User: The target is a KTSC domain-containing protein from Microvirga, possibly a single domain: MSGYDRSSSQEAANIQTFGSDVKDATVLSEGNVFVVQVETAQGDFFSLPHTSYAAASATAERLLCA

The starting nanobody, numbered sequentially rather than by an antibody scheme, is: QVQLQESGGGLVQAGGSLRLSCAASGSSVSTNTMGWYRQAPGKQRELVAVIYRGMIDYADSVKGRFTISRDNAKNTVYLQMDSLRPEDTAVYYCNAIAFGRRPESYWGQGTQVTVSS

This is the structural model for those sequences.
């Protein structure tokens, strides 16, 4: 798991706001923006833009490991 | 229908500060991914700051100078811009990406920020 455990209360709150399970998280490049496209087990979707691929990849990895 | 209205733009001297507001209607800023983008003439639109729940990210060019925040009771997102530079001159756009069965992206009309040297 990532270094997010150091701020675990903030990380746990973030995970809770995405529902119980993340079914899929994919990094897409849209110009100079890197977007994590997320599907939840409840069938809901959202997008999380990031300023770098590294940040987007870390977010996707964290969501899939939660 | 989600509608976004930016305000707070204007002319400011370099080193100055400005606070942009994005008032939303038709959906809650607390459940959306909310962002600020900017576009200078002849340049590609760039992501400046994004907030989703407790997650926040900034462009490297504005880190330490800009702060994104939200007020859920007013259904409004802010961009506090400090230590402004002439290269921050752009039209600033508020963006919302709805959480739900069909995610949709919504944009405001933009507010001009001009930083004079």
């Amino acid at each position: 798991m990532s270094g997010y455990d150091r701020s675990s209360s903030q990380e746990a709150a973030n995970i809770q706001t995405f529902g119980s399970d993340v079914k899929d998280a994919t990094v897409l490049s849209e110009g100079n923006v890197f977007v994590v496209q997320v599907e939840t087990a409840q069938g809901d979707f959202f997008s999380l833009p990031h300023t770098s691929y590294a940040a987007a990849s870390a977010t996707a990895e964290r969501l899939l490991c939660a | 229908q989600v509608q976004l209205q930016e305000s707070g733009g204007g002319l400011v001297q370099a080193g100055g500060s400005l606070r942009l507001s994005c008032a939303a209607s038709g959906s809650s800023v607390s459940t959306n991914t909310m962002g600020w983008y900017r576009q200078a003439p002849g340049k590609q639109r760039e992501l400046v700051a994004v907030i989703y729940r407790g997650m926040i990210d900034y462009a490297d060019s504005v880190k330490g100078r800009f702060t994104i925040s939200r007020d859920n009771a007013k259904n409004t997102v802010y961009l506090q811009m400090d230590s402004l530079r002439p290269e921050d001159t752009a039209v600033y756009y508020c963006n919302a990406i709805a959480f739900g069965r069909r995610p949709e992206s919504y944009w405001g009309q933009g507010t001009q920020v001009t930083v004079s040297s």

Where does it sit?

Advisor: Mainly along the target strand from G43 to H50, and beside the target's helical F18 and loop residue T51. All structures and binding effects here are computed, not measured.

User: True or false: Y52->D/R53->G/Y58->F/G100->S favors binding over the parent sequence, meaning the best design so far.

Advisor: False; it is predicted to disfavor binding, with no reliable pose. In CDR2, Y52 originally rests on target F18, F46 and L48, a greasy patch that probably suits aspartate poorly, though any of the four mutations could be responsible.

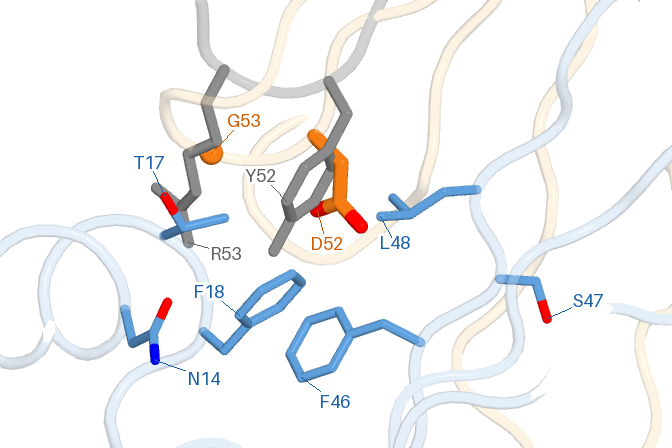
Y52->D/R53->G near target T17, F18 and F46, with old side chains gray, new ones orange and target residues blue. Dashes in these pictures mark polar contacts in a single prediction; some don't hold up in repeat predictions, and the text doesn't count them.

User: How does binding shift with R53->T/D57->H/Y58->S/G100->W?

Advisor: Predicted binding shifts sharply downward, and placement becomes uncertain. The parent's D57 and Y58 backbone hydrogen-bond to target T51, while its G100 pairs backbones with target F45. Either anchor may be disturbed.

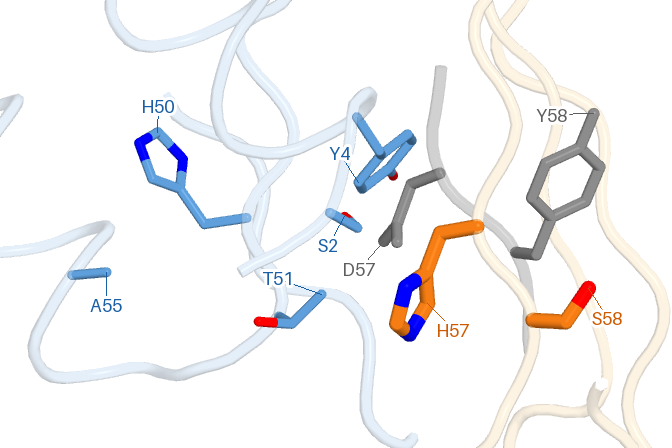
D57->H/Y58->S near target H50 and T51.

User: Is Y52->R/G54->H/Y58->N/G100->E an upgrade?

Advisor: No, a predicted downgrade, without a trustworthy pose. It again brings charge to the hydrophobic patch, and replaces binder G54, whose backbone bonds to target Q10 and N14. Individual effects cannot be separated.

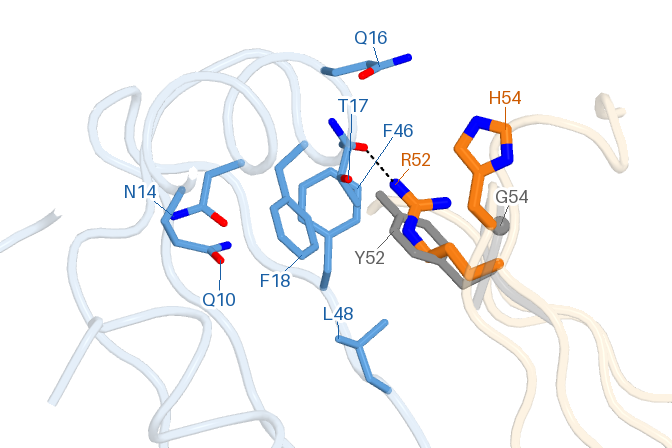
Y52->R/G54->H near target Q10, N14 and F18.

User: Does V50->T/P103->E improve or spoil binding?

Advisor: Neither, by prediction, so the starting sequence stays. Threonine, about valine's size, keeps CDR2 against target P49. In CDR3, glutamate trades proline's contact with target F45 for a hydrogen bond to target S47.

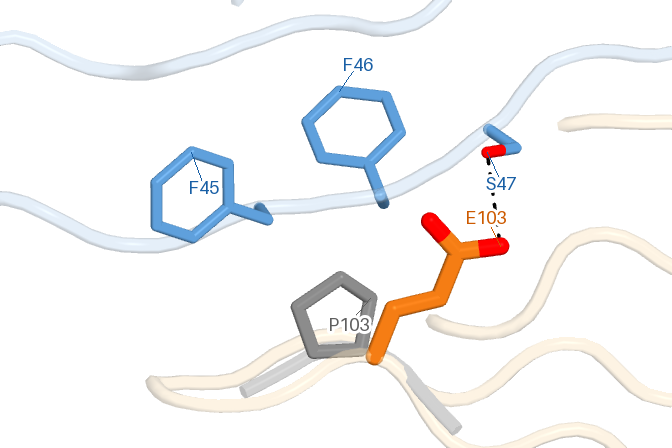
P103->E near target F45, F46 and S47.

User: True or false: Y52->F/G54->I/M55->F/P103->L favors binding.

Advisor: True in the predictions, and this becomes the parent sequence. Binder F52 keeps the hydrophobic patch without a hydroxyl, and I54 exchanges backbone bonds for contact with target Q16. Binder F55 rests on target L48, where methionine also reaches H50. Leucine extends proline's contact with target F45 to Q37, F46 and S47. Broader nonpolar packing may explain the joint gain.

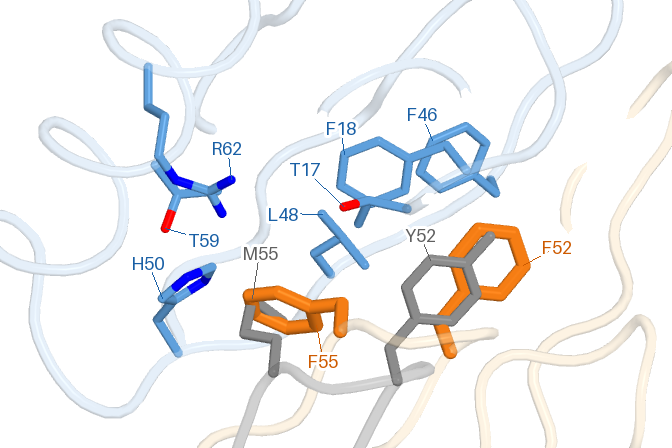
Y52->F/M55->F near target F18, F46 and L48.

User: Which way does G100->R shift binding, if at all?

Advisor: Downward, as modelled. This CDR3 position loses its backbone bond to target F45, and arginine finds no lasting partner. Glycine probably permits a backbone shape that the pairing needs.

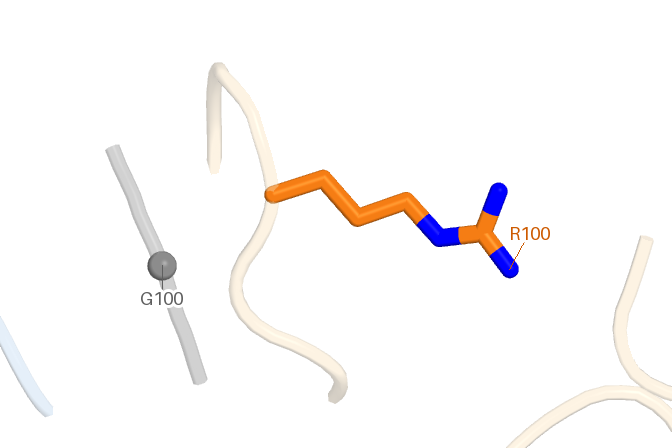
G100->R, with the old binder laid onto the new pose.

User: Is F55->T an upgrade over the parent sequence?

Advisor: No, a large predicted downgrade, with no dependable placement. Small, polar threonine probably cannot cover target L48 as the ring does.

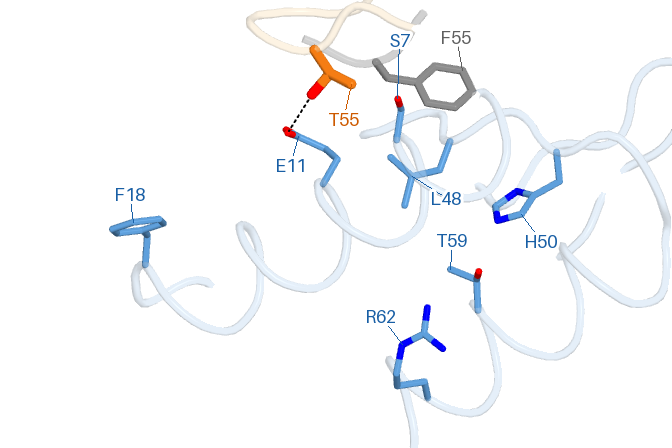
F55->T near target F18, L48 and H50.

User: Does T33->N/F52->M tend to improve or spoil binding?

Advisor: It is expected to spoil it badly, leaving the pose unresolved. In CDR1, T33 bonds to the target's S47 backbone and touches its P49, while binder F52 covers the hydrophobic patch. Both replacements keep roughly the same polarity, so shape may be the problem.

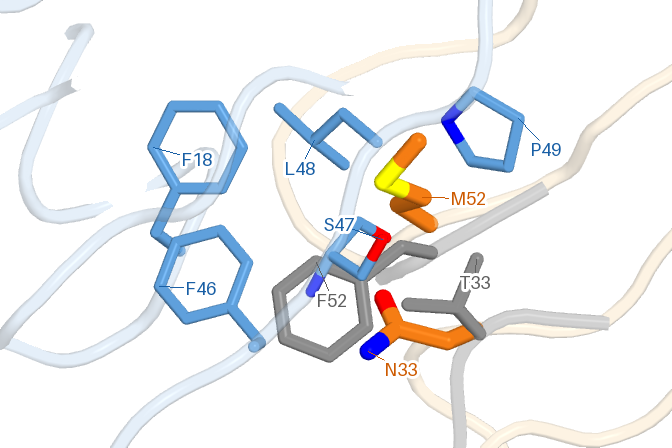
T33->N/F52->M laid onto the earlier pose, near target F46, S47 and P49.

User: True or false: T33->R/F99->M favors binding.

Advisor: False; it strongly disfavors computed binding, and no clear pose emerges. Arginine may be too long for threonine's place beside target S47, though CDR3 also loses the ring lying against target D44 and F46.

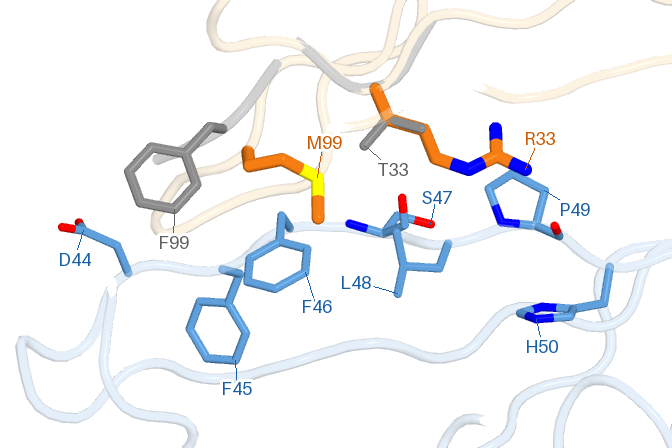
T33->R/F99->M laid onto the earlier pose, near target D44, F46 and S47.

User: How does binding respond to V50->L?

Advisor: It falls steeply in the prediction, with no settled arrangement. Valine and the similarly sized threonine both fit against target P49, so longer leucine probably crowds it.

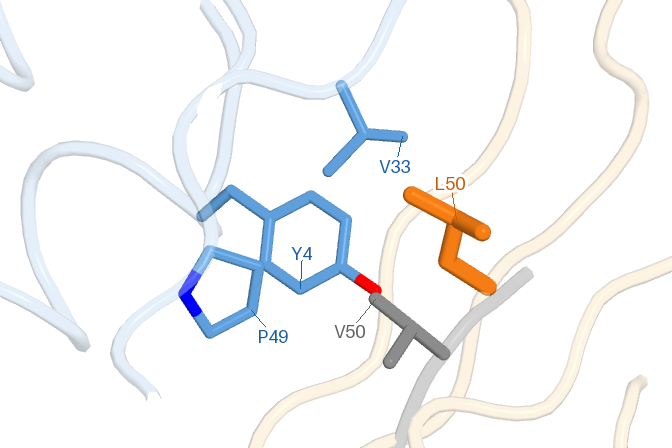
V50->L near target V33 and P49.

User: Would R53->Q/L103->I be an upgrade?

Advisor: No, a modelled downgrade. Binder position 53 leaves target T17 and only grazes F46, while position 103 abandons target Q37 and F45 through S47 for E30. The nanobody shifts: its framework Y37 gains a bond to target N32, but its R45 loses one there, and its T33 loses the bond to target S47.

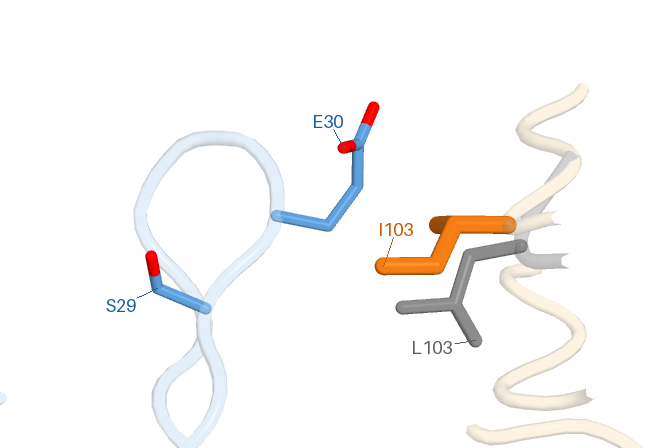
L103->I near target S29 and E30, with the old binder laid onto the new pose.

User: Does D57->G help or harm binding?

Advisor: It greatly harms predicted binding, and the pose is uncertain. This parent's D57 only brushes target H50, so contacts do not explain the loss. Glycine might loosen CDR2.

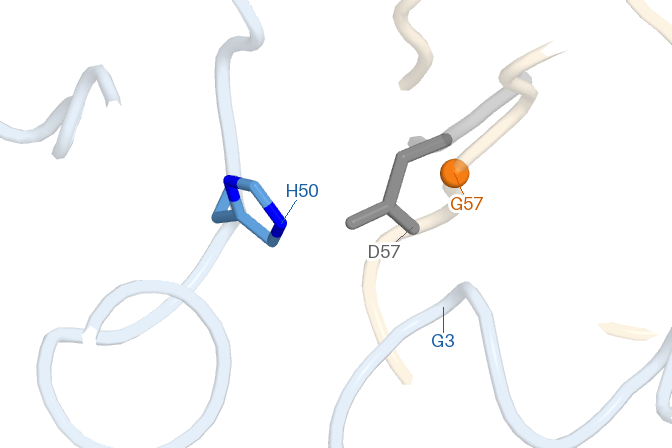
D57->G near target G3 and H50.

User: True or false: G100->Y favors binding.

Advisor: False; predicted binding is far worse, with no convincing pose. As with arginine, a side chain here probably obstructs backbone pairing with target F45.

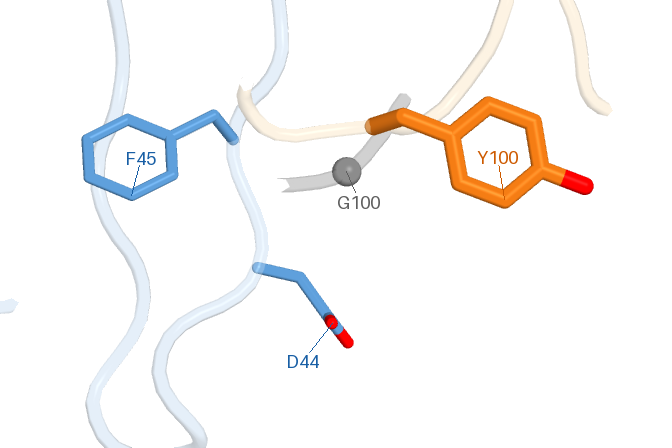
G100->Y near target D44 and F45.

User: How does binding shift with I54->A/F99->N?

Advisor: It is predicted to shift upward, making this the parent sequence. Alanine gives up target Q16 and skims T17, while asparagine keeps target F46 but drops D44. Elsewhere, binder R101 gains a backbone bond to target Q37, and binder L103 reaches target V35. The smaller side chains may together let CDR3 settle better.

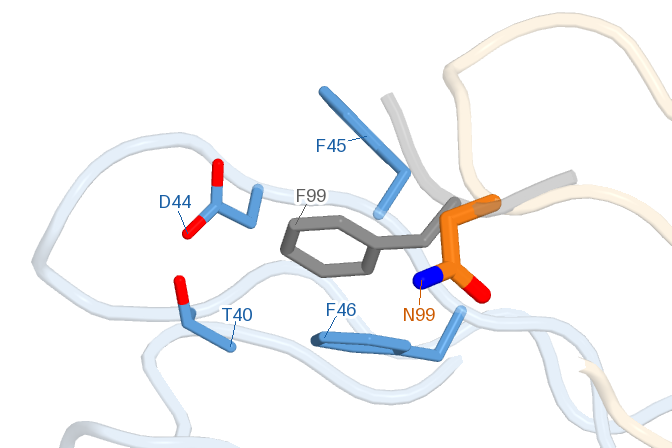
F99->N near target D44, F45 and F46.

User: Is F55->Y an upgrade?

Advisor: No, a predicted sideways move, so it is not kept. The ring still covers target L48, and a hydrogen bond replaces packing against target H50, apparently an even trade.

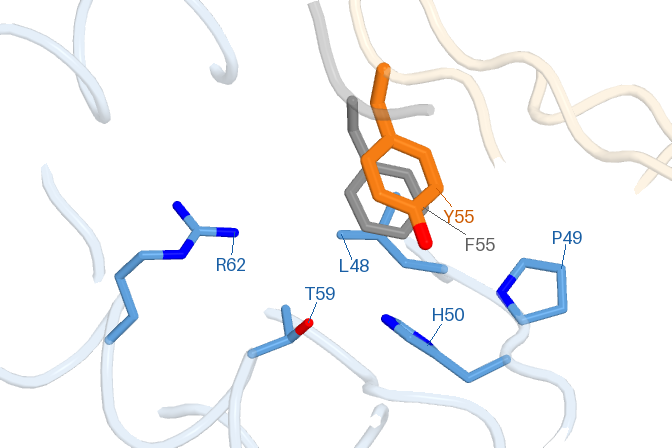
F55->Y near target L48 and H50.

User: Does S28->T/V29->I/N32->Y/A59->L improve or spoil binding?

Advisor: It improves computed binding and is carried forward. In CDR2, leucine rests against target T51, which alanine scarcely reaches. The CDR1 positions make no persistent contact before or after, but could act indirectly, so leucine cannot take sole credit.

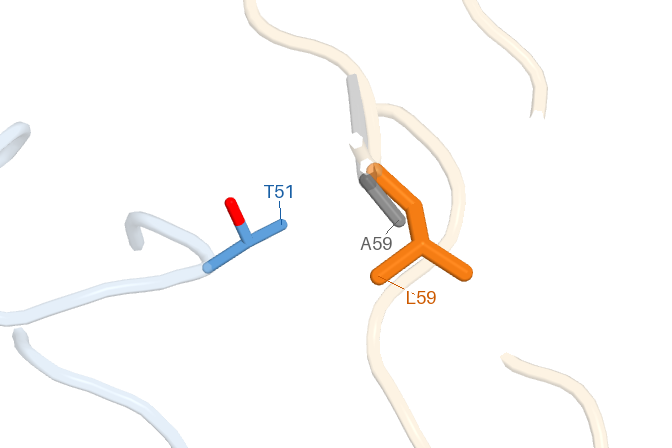
A59->L beside target T51.

User: True or false: Y58->S/R101->Q favors binding.

Advisor: False; predicted binding is about unchanged, and the parent sequence stays. Binder position 58 still grazes target T51. Glutamine retains arginine's backbone bond to target Q37 and contact with F45, suggesting the charge is dispensable here.

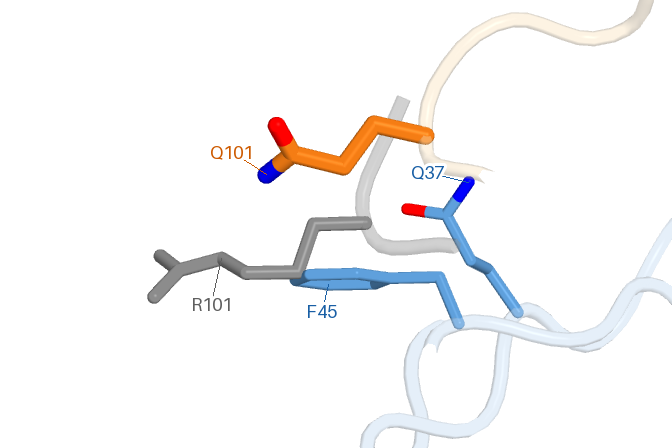
R101->Q near target Q37 and F45.

User: What shift, if any, comes with G100->T/R101->E?

Advisor: A downward one, by prediction. Threonine's backbone bonds to target Q37 instead of F45. Glutamate keeps touching target F45 but loses the Q37 bond, and binder L103 loses contact with target E30. This fits a need for glycine, though the charge reversal may contribute.

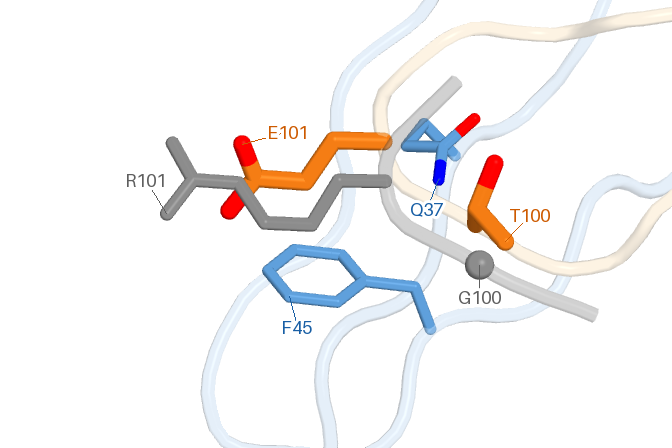
G100->T/R101->E near target Q37 and F45.

User: Is R53->P an upgrade?

Advisor: Yes, a predicted upgrade, and it is kept. Proline gives up arginine's contact with target T17, yet binder D57 and the Y58 backbone regain hydrogen bonds to target T51. Meanwhile, binder L59 leaves that threonine, and binder R101 leaves target Q37 and F45. Proline may stiffen CDR2 in a useful shape.

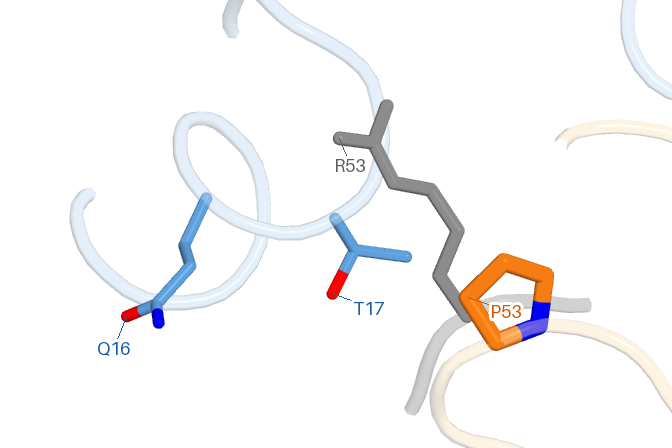
R53->P near target Q16 and T17.

User: Which design is best overall?

Advisor: The one just formed, with a confident modelled interface and far better predicted binding than the start: QVQLQESGGGLVQAGGSLRLSCAASGSTISTYTMGWYRQAPGKQRELVAVIFPAFIDYLDSVKGRFTISRDNAKNTVYLQMDSLRPEDTAVYYCNAIANGRRLESYWGQGTQVTVSS

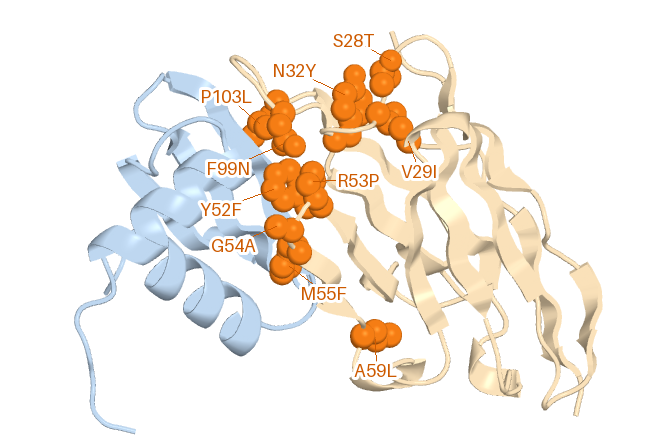
The final complex, with the target pale blue, the binder pale orange and side chains differing from the start as orange spheres.

User: What does this target want from a binder?

Advisor: The predictions favor hydrogen bonds to its strand backbone, surrounded by closely fitted packing. Binder G100 pairs with target F45, while binder T33 and N99 bond to target S47. On either side, binder D57 and Y58 hold target T51, and binder R101 forms a salt bridge with target D44.

For packing, they favor aromatic rings at binder 52 and 55, facing target F18, F46, L48 and H50, and leucine at binder 103, over target Q37 and F45. Target P49 sits against binder L47, I97 and a small branched residue at 50. Proline suits binder 53.

On the binder, the predictions argue against replacing G100, lengthening V50, or putting threonine at 55 or glycine at 57. Charge at 52 and replacements for T33 also look unfavorable, though that evidence comes only from combined mutations.